Binder design against a DUF6869 domain-containing protein

The target is a DUF6869 domain-containing protein from Verrucomicrobiota.

Target sequence: MLLDPKIVAQFWLAYWDKSIPERERELSSWVEDLLANAIWKDAEYSLAIVEAIHEADHEQKLIEVFAAGPVEDLLANHGNAVINRIEQKARSDNAFAQVLGGVWQNTMTDEIWNRVKAVRDTSIWADPRR

Starting minibinder: MRSERLHQEFIERAQRAGVDEEVIFLVYRAIRLFLELAGDYVTAEEIRQLILIARKVAEAKDFDPEDTEKVLRIIEELANE

In silico complex, binder last:
């Protein structure tokens, strides 16, 4: 039985929330391993988690860690499987387009990377990684 | 089961079972975080999700195996009520 992506998202947000004491944040540390395994093995489950994190981080407080972590890793590992849905979300949700502004090419093919660049919004980023 | 009752019942049963207070605190915090998604009532399926969470916390924090067993048993009991 897989944990509900919304539950995973809540623990991910708690793990990275620096307003919570480190001792309490560490109770959520397992979420990093869970997410890494999901991204490695399951494009659909990892996309669902990424979407749940985005929806739960209403103020985009963790946009840097989110963009450079799970969003970049998802695209790097499963770009072909997810790029259409990533594009659709960026076009309908400007906050998500801004998340993509912090994504780096990593191991993405040039084709996937060019499609990401075409929909991203780098306006809030001081150094949009190319 | 009502969301407020869930973590109160967990604490009371874990204390009665002699679970180390640090273990109780850590699992209680995970229950509190989980309950941010629940409504006023928690379903049996949602409580079973807590079993998976508690196992993850126990592994990450390297709980004494006896305390881990007590915690999981208590959550399973609550899931069946």
């Amino acid at each position: 039985m897989l944990l509900d992506p919304k539950i995973v998202a809540q623990f991910w947000l708690a793990y990275w929330d620096k307003s919570i004491p480190e001792r309490e944040r560490e109770l959520s540390s397992w979420v990093e391993d869970l997410l890494a395994n999901a991204i490695w093995k399951d494009a659909e489950y990892s996309l669902a988690i990424v979407e749940a994190i985005h929806e739960a981080d209403h103020e985009q407080k963790l946009i840097e860690v989110f963009a450079a972590g799970p969003v970049e890793d998802l695209l790097a590992n499963h770009g072909n499987a997810v790029i259409n849905r990533i594009e659709q979300k960026a076009r309908s949700d400007n906050a998500f387009a801004q998340v993509l502004g912090g994504v780096w090419q990593n191991t993405m093919t040039d084709e996937i990377w060019n499609r990401v660049k075409a929909v991203r919004d780098t306006s809030i980023w001081a150094d949009p990684r190319r | 089961m009502r969301s407020e009752r869930l973590h109160q019942e967990f604490i009371e049963r874990a204390q009665r079972a002699g679970v180390d207070e640090e273990v109780i605190f850590l699992v209680y915090r995970a229950i509190r975080l989980f309950l941010e998604l629940a409504g006023d009532y928690v379903t049996a399926e949602e409580i079973r999700q807590l079993i998976l969470i508690a196992r993850k916390v126990a592994e990450a924090k390297d709980f004494d195996p006896e305390d881990t067993e007590k915690v999981l048993r208590i959550i399973e009991e609550l899931a069946n009520e």

All structures and outcomes described here are computed predictions, not laboratory measurements.

Design 1. R29L outperforms the starting binder in silico and becomes the parent, the design on which further mutations are made. In helix 2, Arg29 forms a salt bridge with the target's Glu24 and lies against its Leu27. Leucine keeps only the Leu27 contact, which suggests that a compact nonpolar neighbor for Leu27 is worth more than the charge pair.

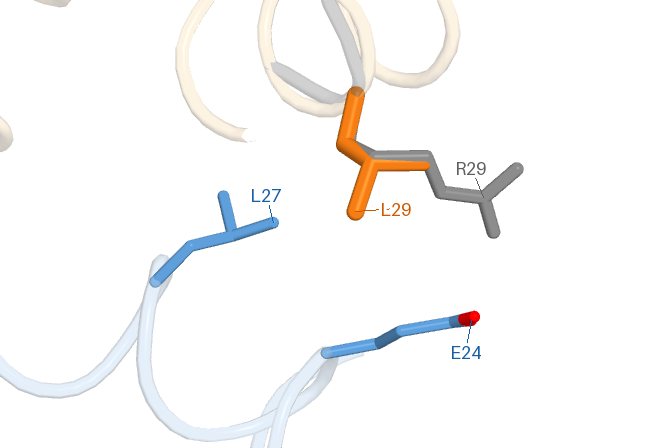
R29L beside target Glu24 and Leu27, with the old side chain gray, the new one orange and the target's residues blue. Here and below, any dashes link polar atoms that lie close in one sampled model; only those that persist from model to model count as bonds in the text.

Design 2. E36W with K61R is disfavored by the calculation, so the parent stays. Tryptophan in helix 2 rests on the target's Gln10, which glutamate only grazes. In helix 3, Lys61 brushes target Glu26, and arginine extends that light contact to Arg23 and Leu27. The added contact does not explain the decline, and neither mutation can be singled out.

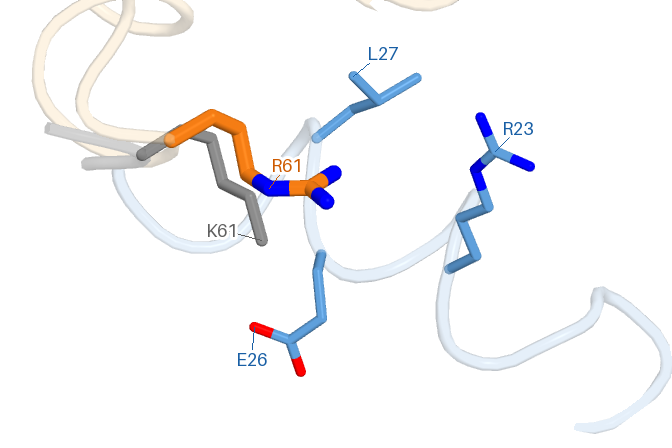
K61R near target Arg23, Glu26 and Leu27.

Design 3. With K56H, computed binding goes up, and the mutation is carried forward. Lys56 in helix 3 lies along the target's Trp30, while histidine meets both Trp30 and Leu34. A largely uncharged ring plausibly suits this hydrophobic patch better than a flexible cation. The binder's Arg32 also gains a salt bridge to target Glu24.

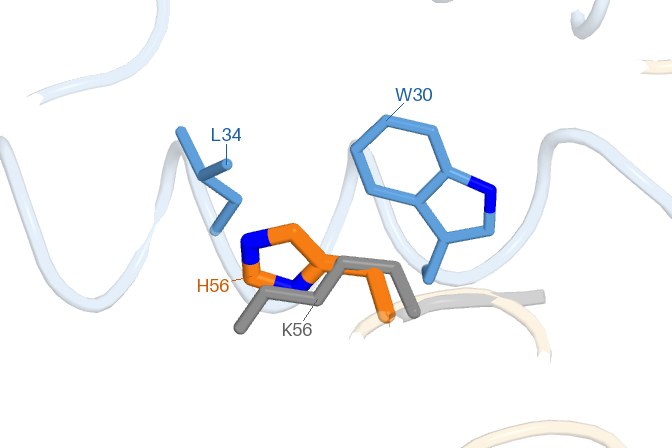
K56H with target Trp30 and Leu34.

Design 4. The predicted effect of L37V with I53V is positive, and both enter the parent. Val37 in helix 2 keeps leucine's contacts with target Ile7 and Gln10 and adds Lys6. Val53 in helix 3 retains target Leu3 and Phe11 but gives up Ile7.

Elsewhere on the binder, Glu36 settles against target Gln10 and Gln49 gains a hydrogen bond to the backbone of target Leu2, while Leu26 leaves target Leu27 and the Arg32 salt bridge disappears. The smaller side chains may let the helices seat better, though the credit cannot be divided.

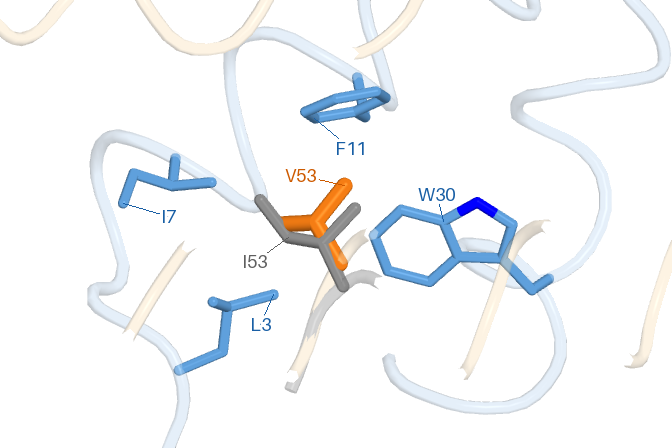
I53V among target Leu3, Ile7, Phe11 and Trp30.

Design 5. F34I with V53L underperforms the parent by a wide margin in silico and is dropped. In the parent, Phe34 covers the target's Ile7, and Val53 meets its Leu3 and Phe11. The mutant cannot be placed reliably on the target, so its contacts are unknown. Both replacements are nonpolar, which hints that shape matters in at least one of these positions.

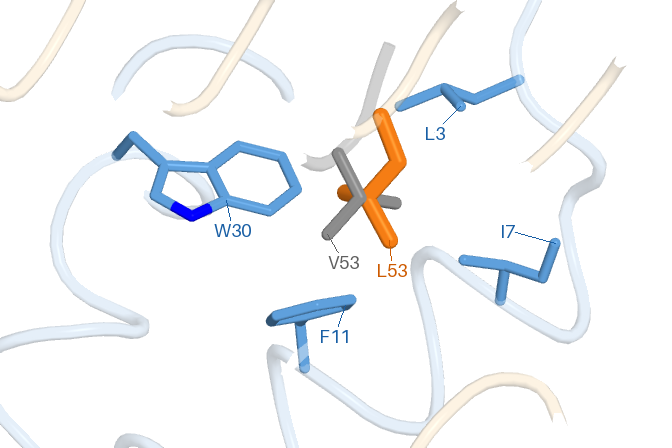
V53L with target Leu3, Ile7, Phe11 and Trp30.

Design 6. A30N with Q49L is computed to be strongly unfavorable and is discarded. Ala30 in helix 2 sits against target Phe11. Gln49 in helix 3 hydrogen-bonds to the backbone of target Leu2 and Asp4 while touching Leu3 and Ile7. No trustworthy binding arrangement emerges for the mutant. Asparagine may crowd Phe11, and leucine's side chain cannot make hydrogen bonds, so either could be responsible.

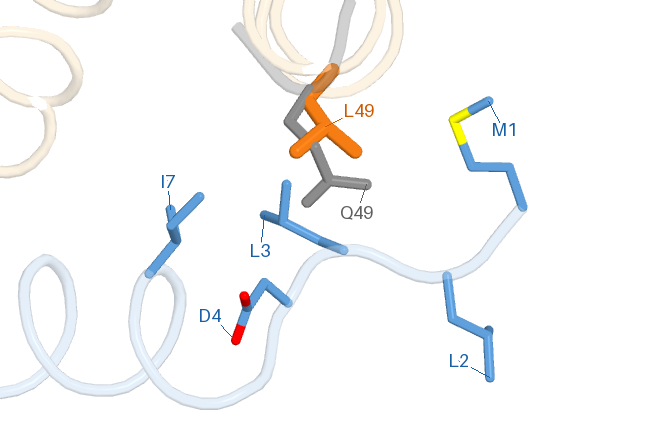
Q49L alongside target Met1, Leu2, Leu3, Asp4 and Ile7.

Design 7. E22D with F25W leaves computed binding about level, and the parent is retained. Both helix 2 positions touch target Arg23 in the starting binder, but neither holds a lasting contact in the parent. Asp22 only skims Arg23 and Trp25 finds no stable partner, consistent with a peripheral location.

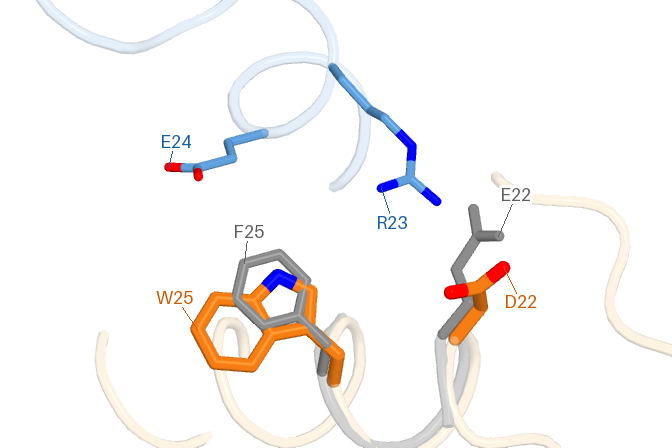
E22D and F25W near target Arg23 and Glu24.

Design 8. For F25H with L33F, the predicted effect is negative, and neither is kept. His25 comes just within reach of target Arg23. Leu33 in helix 2 contacts target Phe11 and Ala14; phenylalanine adds Ile20 and Leu27, and the binder's Phe34 now reaches Phe11. The larger ring may fit awkwardly despite touching more, but His25 could also contribute.

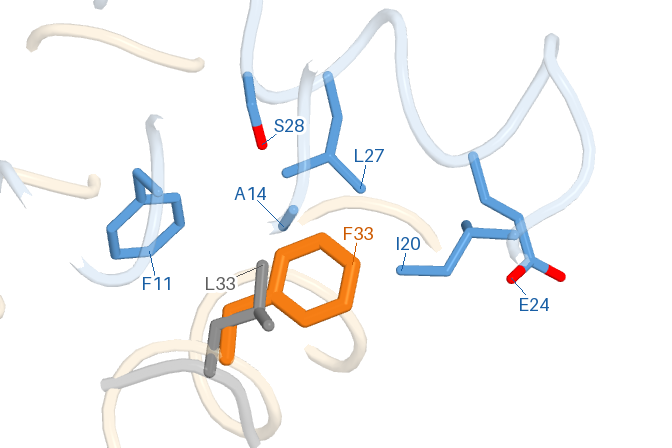
L33F surrounded by target Phe11, Ala14, Ile20, Glu24, Leu27 and Ser28.

Design 9. Computed binding goes down sharply with A30G and L33M, so the parent stands. Without alanine's methyl group, Gly30 only grazes target Phe11 and Leu27. Met33 keeps Phe11 but loses Ala14, while the binder's Phe25 picks up target Arg23. Looser packing around Phe11 is a likely cause, and glycine may also destabilize the helix.

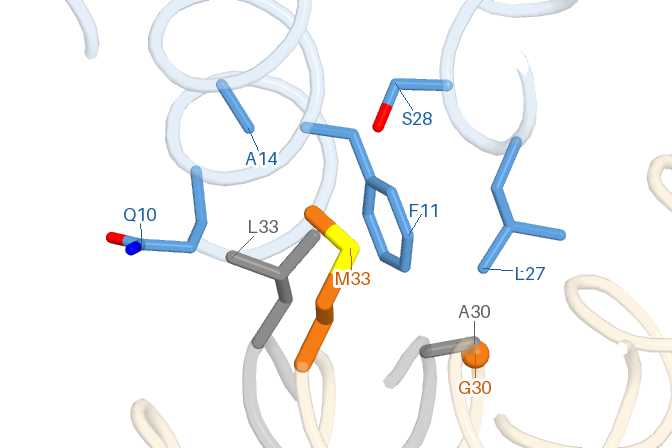
L33M and A30G with target Gln10, Phe11, Ala14, Leu27 and Ser28.

Design 10. F25R is essentially neutral in silico and is not adopted. Where phenylalanine has no persistent partner, arginine brings a positive charge close to the target's Arg23. Any repulsion seems to cost little, perhaps because water screens it at the edge of the interface.

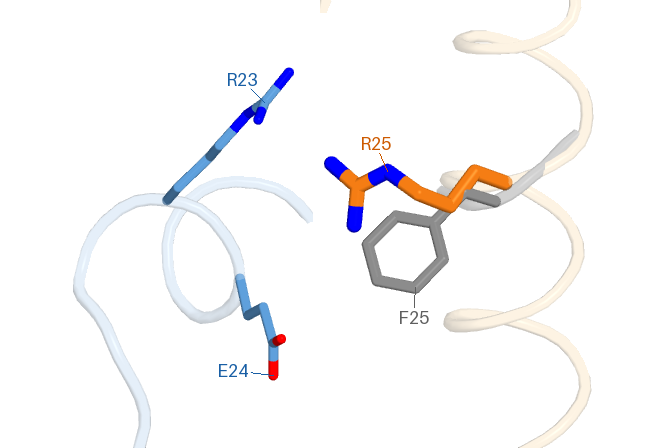
F25R near target Arg23 and Glu24.

Design 11. The calculation heavily disfavors L33E with L52G, and the parent is unchanged. Glu33 hydrogen-bonds to target Gln10 but places a carboxylate against nonpolar Phe11 and Ala14, where shedding water is probably costly. Leu52 in helix 3 covers target Met1 and Leu3, whereas glycine scarcely reaches Leu3.

Contacts shift elsewhere too. The binder's Glu36 loses target Gln10, and its Val37 loses Lys6 and Ile7. Gains by binder Leu26, Arg32 and Phe34 evidently do not compensate.

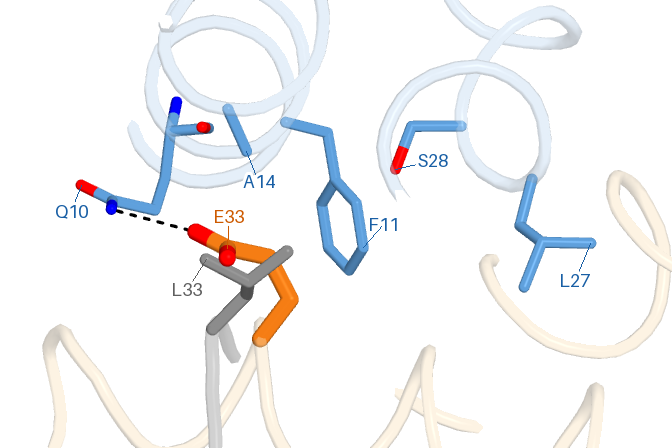
L33E with target Gln10, Phe11, Ala14, Leu27 and Ser28.

Design 12. L52Q makes little difference to computed binding, so leucine stays. Glutamine keeps the contact with target Leu3 and swaps nonpolar contact with Met1 for a hydrogen bond to its backbone. Meanwhile, binder Gln49 loses its bond to target Leu2, and binder Phe25 meets target Arg23. These exchanges may roughly cancel.

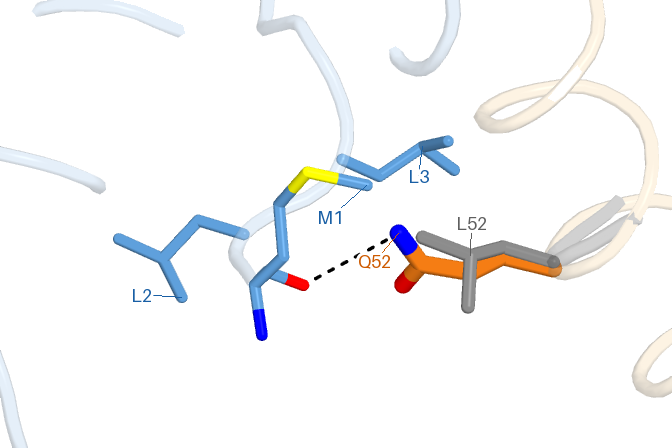
L52Q beside target Met1, Leu2 and Leu3.

Design 13. A44P with L52P underperforms in silico and is set aside. Position 44 stays clear of the target with either residue, and Pro52 still touches target Met1 and Leu3. However, binder Gln49 loses its hydrogen bond to target Leu2. Design 12 tolerates that loss, so distortion of helix 3 by proline is a likelier explanation.

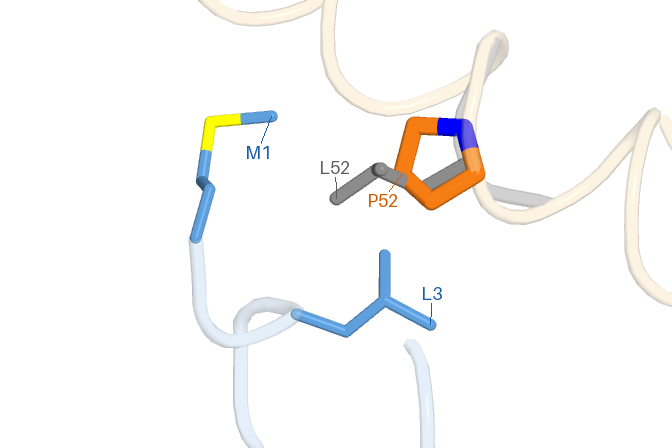
L52P with target Met1 and Leu3.

Design 14. The predicted effect of A60I is negligible, and alanine remains. Ala60 in helix 3 nestles against target Trp30, while isoleucine makes only glancing contact with Glu26, Leu27, Ser29 and Trp30. The extra bulk appears to be tolerated without finding a snug fit.

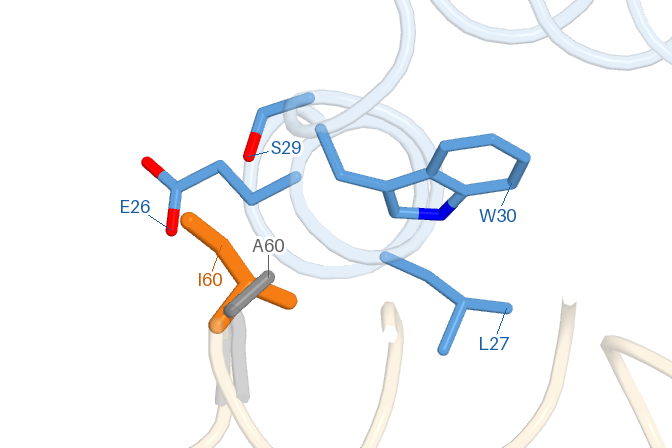
A60I near target Glu26, Leu27, Ser29 and Trp30.

Design 15. L29Q with V57M is computed to be unfavorable and is not kept. In the parent, Leu29 touches target Glu24 and Leu27; glutamine retains only Leu27. Met57 in helix 3, like valine, just brushes target Leu27 and Trp30, although binder Val53 gains contact with Trp30. A polar amide beside Leu27 may be the cost, in line with design 1, but it is not tested alone.

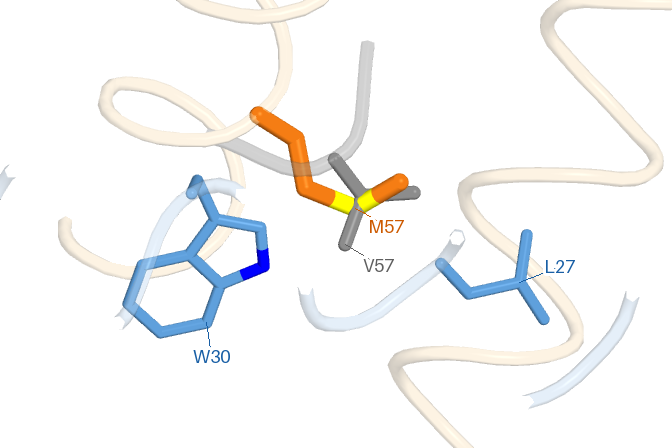
V57M with target Leu27 and Trp30.

Design 16. E22L with V57I lowers computed binding, leaving the parent in place. Leu22, like glutamate, has no lasting target contact. Ile57 presses more firmly than valine on target Leu27 and Trp30, and binder Leu26 regains Leu27. These contacts do not account for the result.

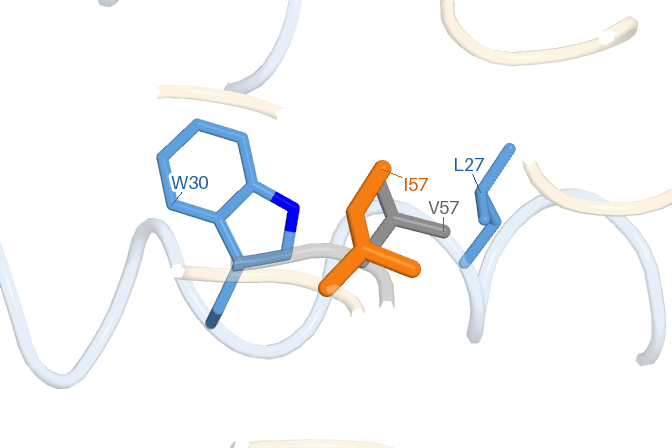
V57I with target Leu27 and Trp30.

Design 17. F25D with A38M is favored by the calculation and becomes the parent. Unlike the disengaged phenylalanine, Asp25 lightly touches target Arg23, offering an opposite charge. In the loop after helix 2, Met38 reaches target Ile7, which alanine does not, while binder Val37 loses target Lys6. Since position 25 seems insensitive in designs 7 and 10, the new hydrophobic contact is a plausible source of the gain, though neither mutation is isolated.

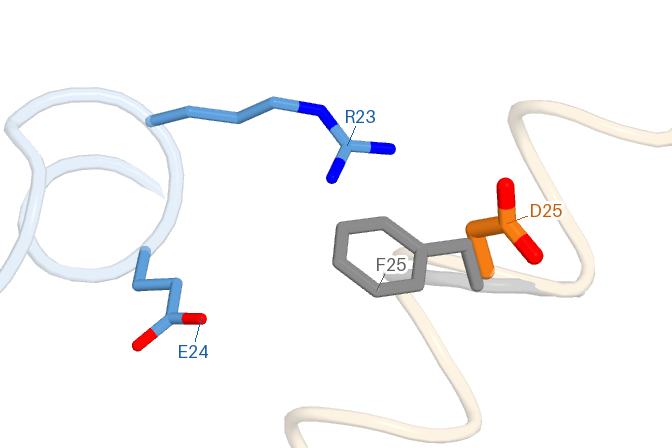
F25D near target Arg23 and Glu24.

Design 18. R2S performs about as well as the parent in silico and is not retained. This position lies in the binder's N-terminal loop, where neither arginine nor serine engages the target.

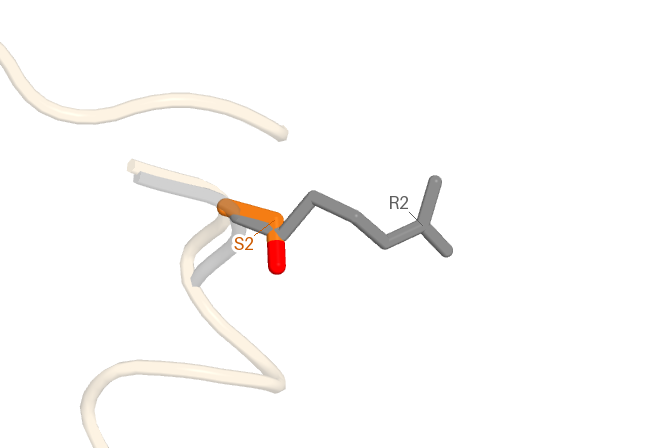
R2S, with no target residue close enough to be drawn.

The best design overall is design 17, which carries F25D, R29L, L37V, A38M, I53V and K56H. It far outperforms the starting binder in silico, and its interface is predicted with confidence.

Final sequence: MRSERLHQEFIERAQRAGVDEEVIDLVYLAIRLFLEVMGDYVTAEEIRQLILVARHVAEAKDFDPEDTEKVLRIIEELANE

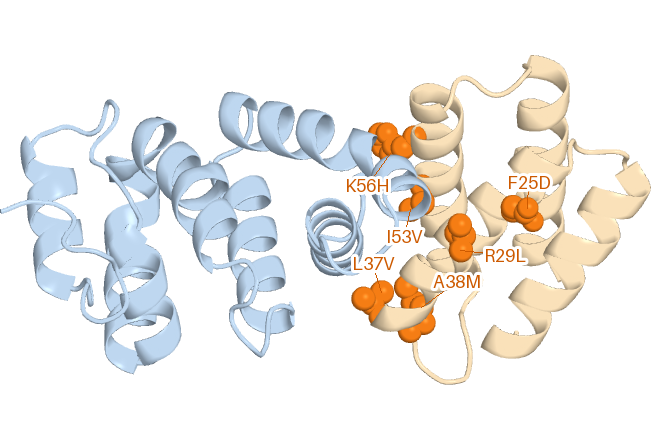
The whole final complex, with the target pale blue, the binder pale orange and the side chains that differ from the start as orange spheres.

The predictions favor a closely fitted, mostly nonpolar face on binder helices 2 and 3. Around target Phe11, that means a small Ala30, a Leu33 that also reaches Ala14, and a compact Val53 that also meets Leu3. Target Ile7 is covered by aromatic Phe34 and flexible Met38, while Glu36 and Val37 lie against target Gln10.

At the target's N-terminus, the favored designs keep Gln49, whose amide bonds to the backbone of Leu2 and Asp4, and position 52 accepts leucine or glutamine. Target Trp30 is met by the ring of His56, with small Val57 and Ala60 alongside. Near target Leu27, binder Leu26 makes the contact in the final model, and leucine is preferred to arginine at position 29. Salt bridges to target Arg23 and Glu24 appear dispensable.

The calculations argue against glycine or proline in the contacting helices, charge or an aromatic ring at position 33, larger residues at 30 and 57, and reshaping Phe34, Gln49 or Val53. These warnings come from paired mutations, so each is provisional. Across the series, added contact alone is a poor guide to predicted binding.